A binder at this site on MraZ, a transcriptional regulator from Bacteroidota, has to reconcile different kinds of chemistry. It must cover hydrophobic side chains presented by helices and strands, find partners for exposed backbone groups, and accommodate the acidic and basic residues scattered among them. The structures and outcomes described here were all computed, and none of the estimated effects on binding has been tested at the bench.

The target sequence was: MNYLIGTYECKIDVKGRVLIPSSLKKQMSSVLSKGFVLKRAVFQNCLELYPINEWEELIKRVNSLNRFKKKNNDFIRRFTAGVKFIEVDNNNRILIPKDLIEFSHIKRDIVFSSSVNIIEIWDKDKYENAIVDSREDFAKLAEEVMGDDNE

The starting nanobody was: EVQLVESGGGVVQPGGSLRLSCAASGFRLSVFPMYWYRQAAGIERELIASILILGNIYYVDSVKGRFTISRDNSENTMYLQMNSLRAEDTGLYYCARRNDLSEDMLRPGPSEIDYWGQGTLVTVSS

In silico complex, binder last:
């Protein structure tokens, strides 16, 4: 699996369609025709776009949860809420469903942000606020995530 | 290039059994919610069974205990095992796919379906 790279600005039209950035199209060329899954992020008001093969692996892990535990069933219900299979159209666009636009607070300007092997889709203003709200918070997070690996 | 092809229909006596198959191509059946509908003459298509991505299964009351939905991911095929057939089970049976992948819709209306098969005819002779 190749890691995806880059952050790209684009616009959504009145029907909810977004042109896939050409650089991301090139990076995903081997999987583009197989389709994607679009879902709500767990920790942020953004969307996650999974190549279908990445979705299949994630579903295998979710499907291994013990269904007799209420906590696991509650997680599954929230995790699968509004999950949609989408295809890229002949004009290299995807359609973002209305309920996912509402969840993510997308207005007109959006950001595609690469996150390891998937893509996050954000309202541009929300994205900018999320990455620059606090330099101090980010420095602490970077230290916590990266600082312990090289002792 | 999504296709759903039903087979296994036929004429059967009351109390008999049939197994319907739905072969899928152009997509992986295991990652979509899948459904069986039937249509009796002069009636709208009605949902009879559902199998969702994470294994939730639903049956309408009229077939519960008699019909079993299943799938074989290696063959990319869904099945409907129909036992103890009755005259009122006569109709055209369709498999159907929904592209909303949530686990929260066991009973979609026909307008929620993005692909239908051609149907296979089941006749339960009196």
């Amino acid at each position: 699996m190749n890691y995806l790279i880059g952050t790209y600005e684009c616009k959504i039209d009145v029907k909810g369609r977004v042109l896939i950035p050409s650089s991301l199209k090139k990076q995903m060329s081997s999987v583009l025709s197989k389709g994607f899954v679009l879902k709500r992020a767990v920790f942020q008001n953004c969307l996650e776009l999974y190549p279908i093969n990445e979705w299949e692996e994630l579903i295998k892990r979710v499907n291994s949860l013990n269904r007799f535990k209420k906590k696991n069933n509650d997680f599954i219900r929230r995790f699968t809420a509004g999950v949609k299979f989408i295809e890229v159209d002949n004009n290299n666009r995807i359609l973002i469903p209305k309920d996912l636009i509402e969840f993510s607070h997308i207005k007109r300007d959006i950001v595609f942000s690469s996150s390891v092997n998937i893509i996050e889709i954000w309202d541009k203003d929300k994205y900018e606020n999320a990455i620059v709200d606090s330099r101090e918070d980010f420095a602490k997070l970077a230290e916590e995530v990266m600082g312990d690996d090289n002792e | 290039e999504v296709q759903l092809v039903e087979s296994g229909g036929g004429v059967v006596q009351p109390g008999g059994s049939l197994r319907l198959s739905c072969a899928a191509s152009g997509f992986r059946l295991s990652v979509f919610p899948m459904y069986w509908y039937r249509q009796a003459a002069g009636i709208e298509r009605e949902l009879i069974a559902s199998i969702l991505i994470l294994g939730n299964i639903y049956y309408v009351d009229s077939v519960k205990g008699r019909f079993t939905i299943s799938r074989d991911n290696s063959e990319n095929t869904m099945y409907l095992q129909m036992n103890s057939l009755r005259a009122e089970d006569t109709g055209l049976y369709y498999c159907a796919r929904r592209n909303d992948l949530s686990e929260d819709m066991l009973r979609p209306g026909p307008s929620e379906i993005d692909y239908w098969g051609q149907g296979t005819l089941v006749t339960v002779s009196s």

Residues are numbered sequentially along each chain, without an antibody numbering scheme. In the starting model, the nanobody's CDR1 lay against target I52, E56 and F85, its CDR2 reached I59 and R67, and its CDR3 ran along the target backbone from V83 to F85. This design was the initial baseline, and each variant was made from the current baseline and replaced it only by ranking better.

The first variant, L54E/D100E, ranked worse than the baseline. Binder L54, in CDR2, had rested against target I59 and made a backbone hydrogen bond to R67, while D100, in CDR3, had lain against target K84. The variant could not be placed reliably, so its contacts were unknown. Putting a carboxylate beside a hydrophobic helix residue was plausibly costly, but that effect could not be separated from lengthening the acid at position 100.

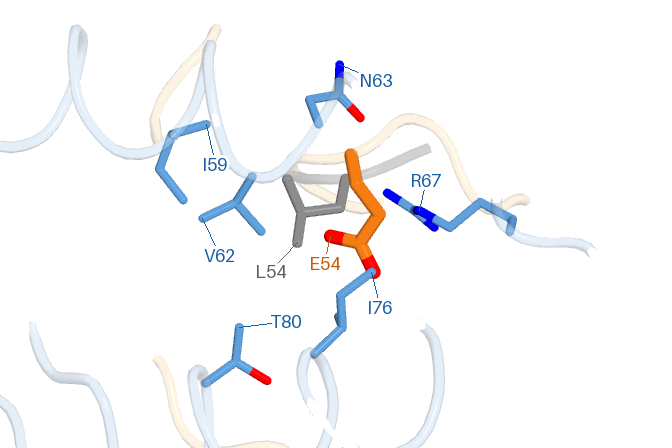
L54E laid onto the earlier design's pose near target I59, N63 and R67, with the old side chain in gray, the new one in orange and target residues in blue. The close-ups each come from a single predicted structure, whose polar contacts are dashed; a bond that most other predictions lack is treated as absent in the text.

R28N/F32H, a pair of CDR1 edits, came out behind in the prediction. Binder R28 had formed a salt bridge with target E56, and F32 had leaned on target F85. No dependable pose emerged afterward. Asparagine lacks arginine's charge and reach, and histidine is a smaller, more polar ring than phenylalanine, so either edit or both could have been responsible.

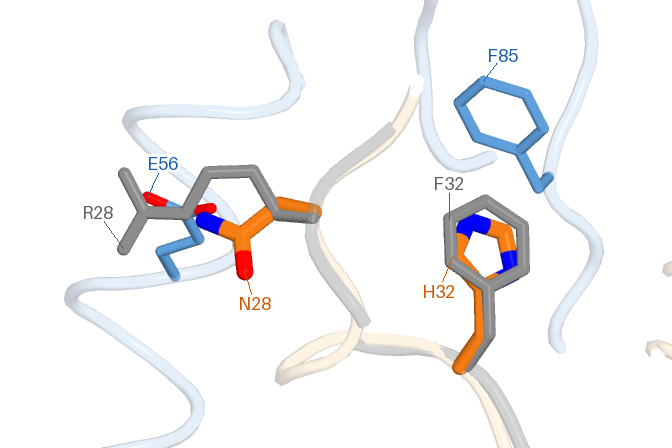
R28N/F32H laid onto the earlier design's pose, with target E56 and F85.

V31N, also in CDR1, was predicted to be damaging. The valine had sat against I52 and E56 on a target helix, whereas the asparagine variant had no well-defined binding geometry. Since the two side chains are similar in size, polarity was the likelier problem: an amide is costly to strip of water, and an isoleucine side chain offers no hydrogen bond in return.

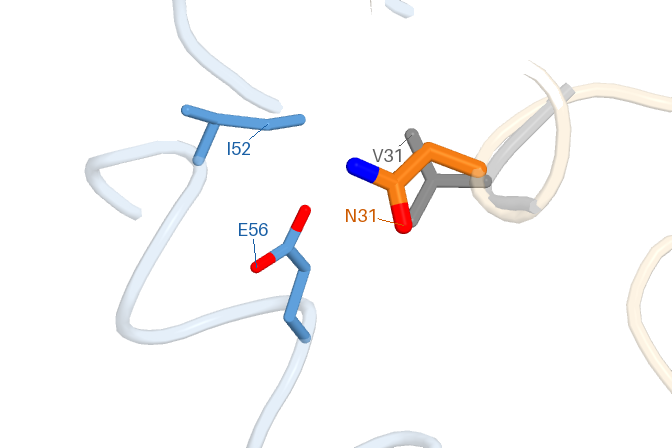
V31N laid onto the earlier design's pose, beside target I52 and E56.

With L101Y in CDR3, the design ranked worse. The leucine had nestled among target V37, V83 and K84, with its backbone hydrogen-bonded to that of V83. The tyrosine's placement was too uncertain to read. A rigid ring tipped with a hydroxyl may have fitted poorly in this largely aliphatic spot, where any displacement could also strain the backbone pairing.

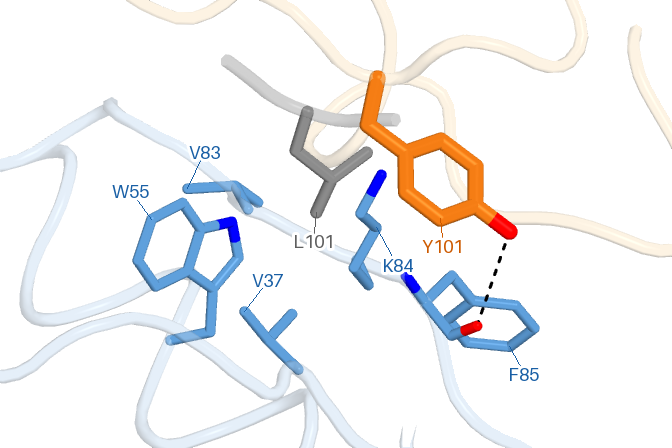
L101Y among target V37, W55, V83, K84 and F85.

S102H was predicted to be tolerated, ranking about level with the baseline. This CDR3 serine had only grazed target T80, G82 and V83. Histidine hydrogen-bonded to the backbone of target R77 and settled against T80 and A81. Nearby, binder E103 gained a backbone hydrogen bond to target T80, and binder D104 came against target R77. The richer contacts brought no clear advantage, perhaps because burying polar groups offset them, and the edit was not kept.

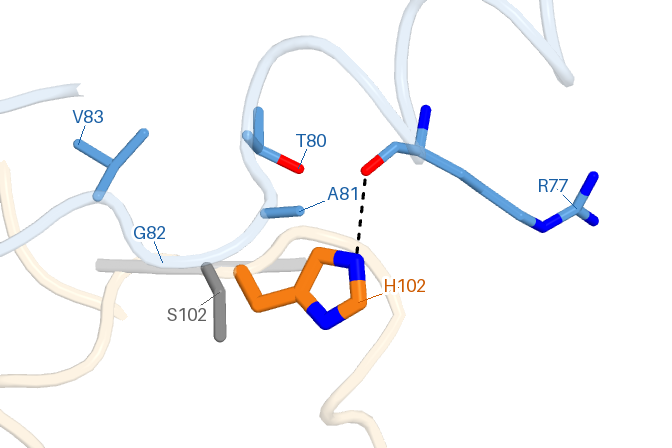
S102H with target R77, T80, A81, G82 and V83.

The prediction put N99I behind the baseline. Binder N99, in CDR3, had both touched target F85 and paired with it backbone to backbone, and the variant gave no trustworthy pose. Isoleucine has the same main-chain groups, but side chains influence the shape a loop adopts, so asparagine may have been better at presenting that backbone to the target strand.

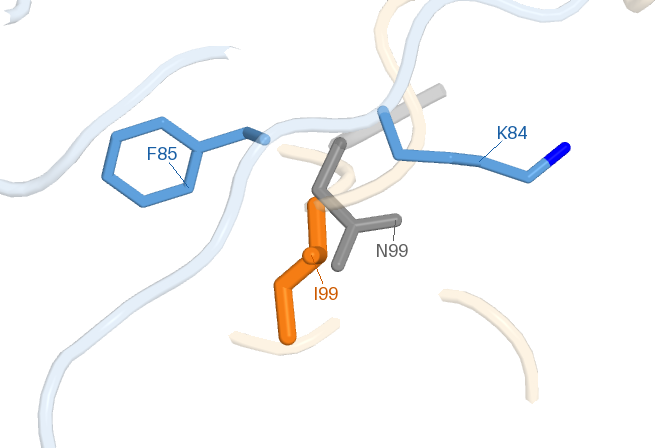
N99I beside target K84 and F85.

At the next CDR3 position, D100S ranked worse. The aspartate had lain against target K84, and the serine's contacts could not be established with confidence. Removing a negative charge beside a lysine probably sacrificed a favorable attraction. The starting design was therefore still the baseline.

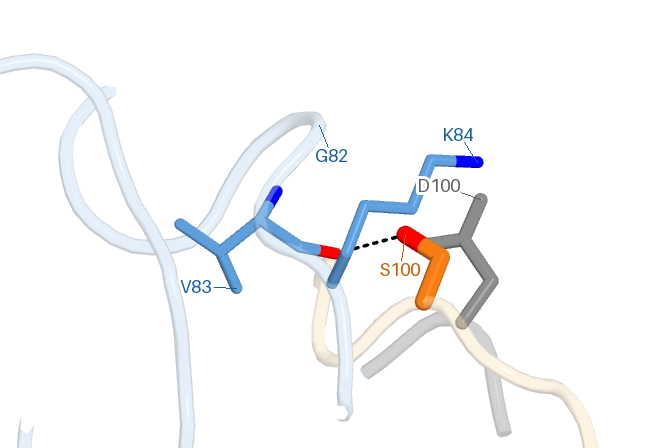
D100S with target G82, V83 and K84.

D104E came out ahead in the prediction and became the new baseline. This CDR3 aspartate had made no consistent contact with MraZ, while the glutamate brushed target R77 and A81. An extra methylene preserves the charge and extends its reach, which may have let the acid approach the arginine, although the modeled contact was light.

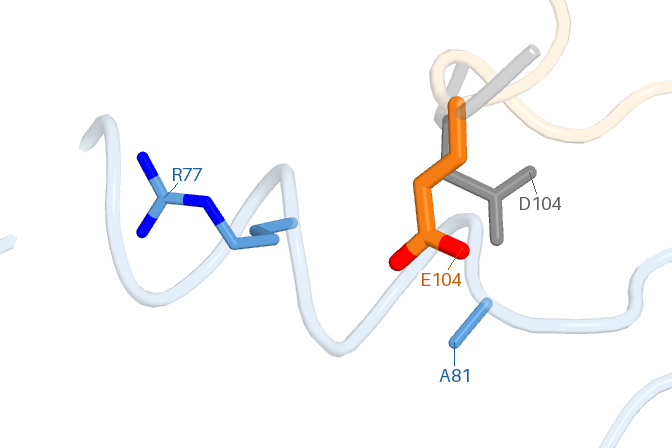
D104E near target R77 and A81.

On that background, V31L was predicted to be advantageous, and it too was carried forward. In the baseline model, the CDR1 valine had contacted target I52, W55 and E56, whereas leucine contacted I52 and E56. With no new partner, the contacts alone did not explain the gain. Leucine may have fitted the helix surface more closely while preserving the nonpolar character that asparagine had lacked.

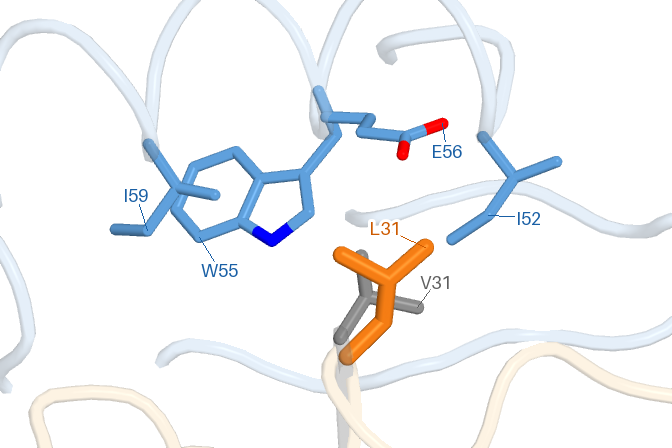
V31L with target I52, W55, E56 and I59.

L101W ranked far worse than the baseline, which now carried V31L/D104E. In that model, the CDR3 leucine had fitted against target V37, V83 and F85 and retained its backbone hydrogen bond to V83. With tryptophan, no convincing arrangement of the complex was found. Taken with the tyrosine result, this suggested a space suited to a compact aliphatic side chain and too confined for a large aromatic one.

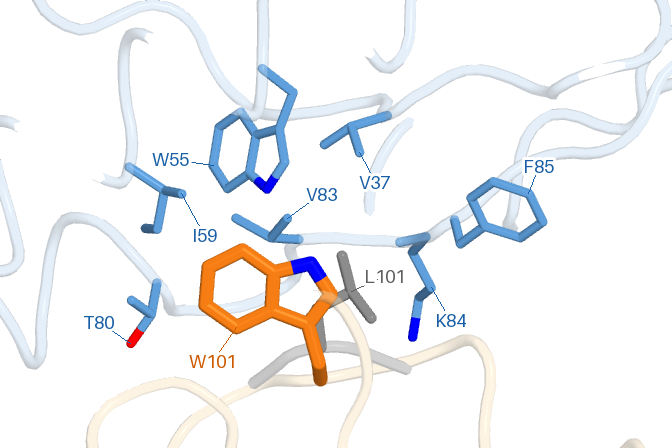
L101W among target residues including V37, W55, V83 and F85.

G109P left the ranking essentially unchanged and was not adopted. Neither glycine nor proline at this CDR3 position engaged the target consistently. Proline greatly restricts the backbone, but the loop apparently accepted that restraint without net benefit or cost.

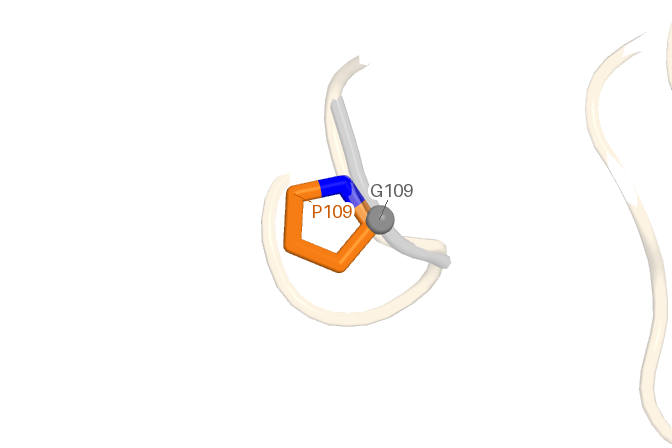
G109P, with no target residue close enough to be drawn.

N99Y came out behind in the prediction. The CDR3 tyrosine preserved the backbone hydrogen bond with target F85, but its packing shifted from F85 to K84. Elsewhere, binder Y115 lost its hydrogen bond to target E87. The larger side chain thus seemed to disturb its surroundings even though the main-chain pairing survived.

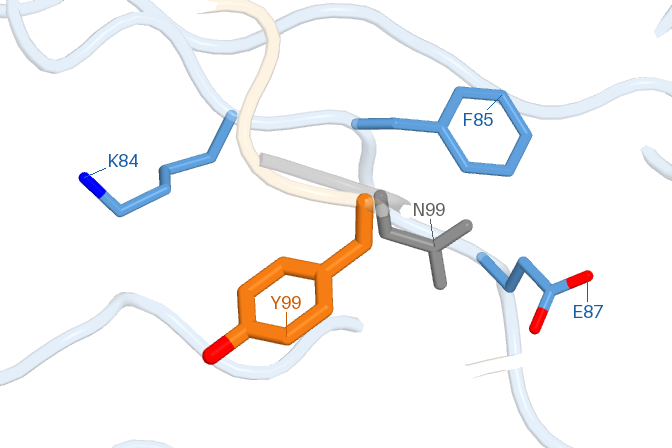
N99Y with target K84, F85 and E87.

Together, N56G/N99D were predicted to be damaging. Binder N56, in CDR2, had made glancing contact with target R67, which glycine did not maintain. In CDR3, D99 kept both the backbone bond and the packing with target F85, so the contacts explained little. Added flexibility in CDR2 or a new negative charge in the vicinity of target E87 might have mattered, but neither edit was tested alone.

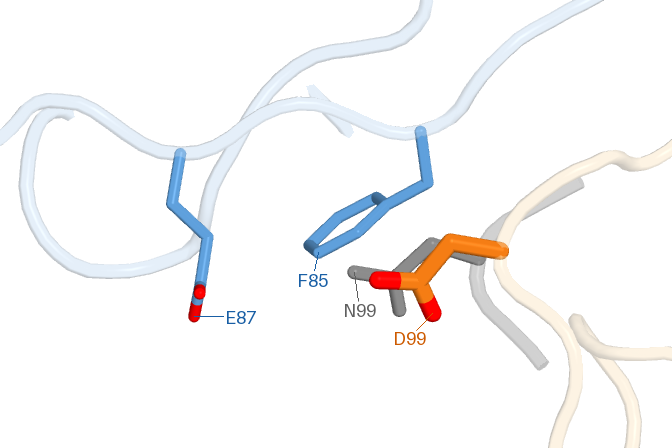
N99D beside target F85 and E87.

Exchanging isomers in CDR1 with L31I gave a design that ranked worse. Both side chains lay against target I52 and E56, so the partners did not distinguish them. Isoleucine, like valine, branches at the beta carbon, while leucine branches one carbon farther out. Leucine's lead over both suggested that shape mattered here as well as hydrophobicity.

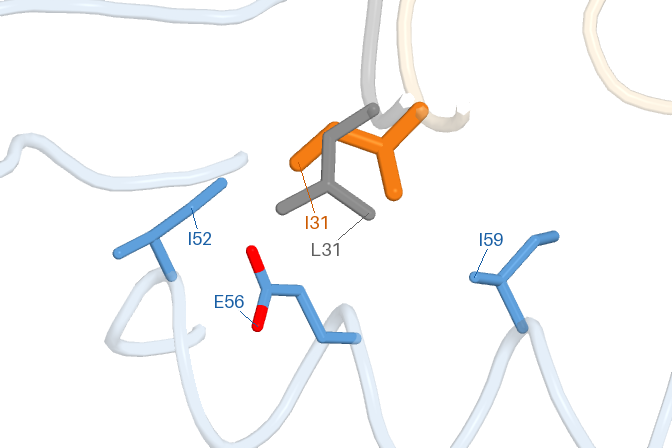
L31I with target I52, E56 and I59.

R98S/G109P ranked better, and both CDR3 edits entered the baseline. Neither position had a persistent target contact before or after, so direct contacts did not account for the improvement. Because G109P alone had been neutral on the same background, the result pointed to R98S, acting either by itself or with the proline. Removing a bulky cation may have changed the loop's conformation or its electrostatics.

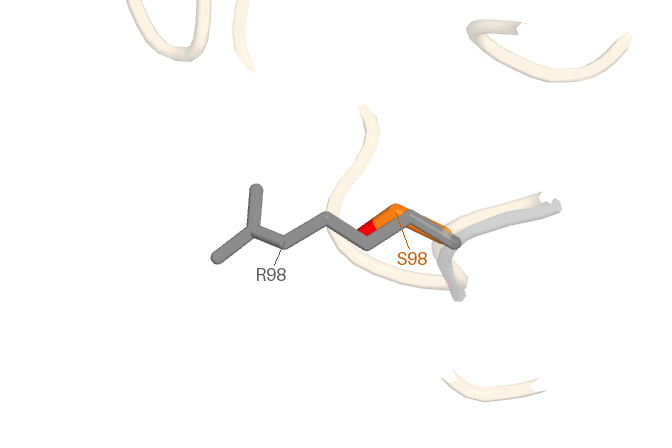
R98S, with no target residue near enough to be shown.

The best design overall was V31L/R98S/D104E/G109P, which ranked far better than the start and had a moderately confident predicted interface. Its sequence was: EVQLVESGGGVVQPGGSLRLSCAASGFRLSLFPMYWYRQAAGIERELIASILILGNIYYVDSVKGRFTISRDNSENTMYLQMNSLRAEDTGLYYCARSNDLSEEMLRPPPSEIDYWGQGTLVTVSS

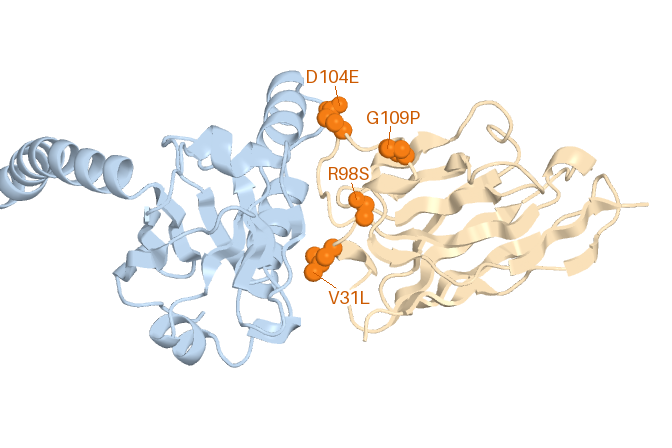
The whole final complex, with MraZ in pale blue, the nanobody in pale orange and the side chains that differ from the start as orange spheres.

Against this target, the predictions favored hydrophobic packing and backbone pairing, flanked by complementary charges. In the final model, binder N99 and L101 paired with the backbones of target F85 and V83, and L101 also sat against V37 and W55. Asparagine at 99 and leucine at both 31 and 101 outranked the alternatives tried, with L31 covering target I52 and E56. Binder F32 met target F85, and binder I53 and L54 covered target I59, although their individual contributions were not isolated.

Around that core, binder R28, D100 and E104 formed salt bridges with target E56, K84 and R77, respectively, while binder E103 and Y115 hydrogen-bonded to target T80 and E87. The predictions favored keeping aspartate at 100, using the longer acid at 104, and combining serine at 98 with proline at 109 outside the contact surface. They disfavored large aromatics at 101, bulkier side chains at 99, and a polar amide or beta branching at 31.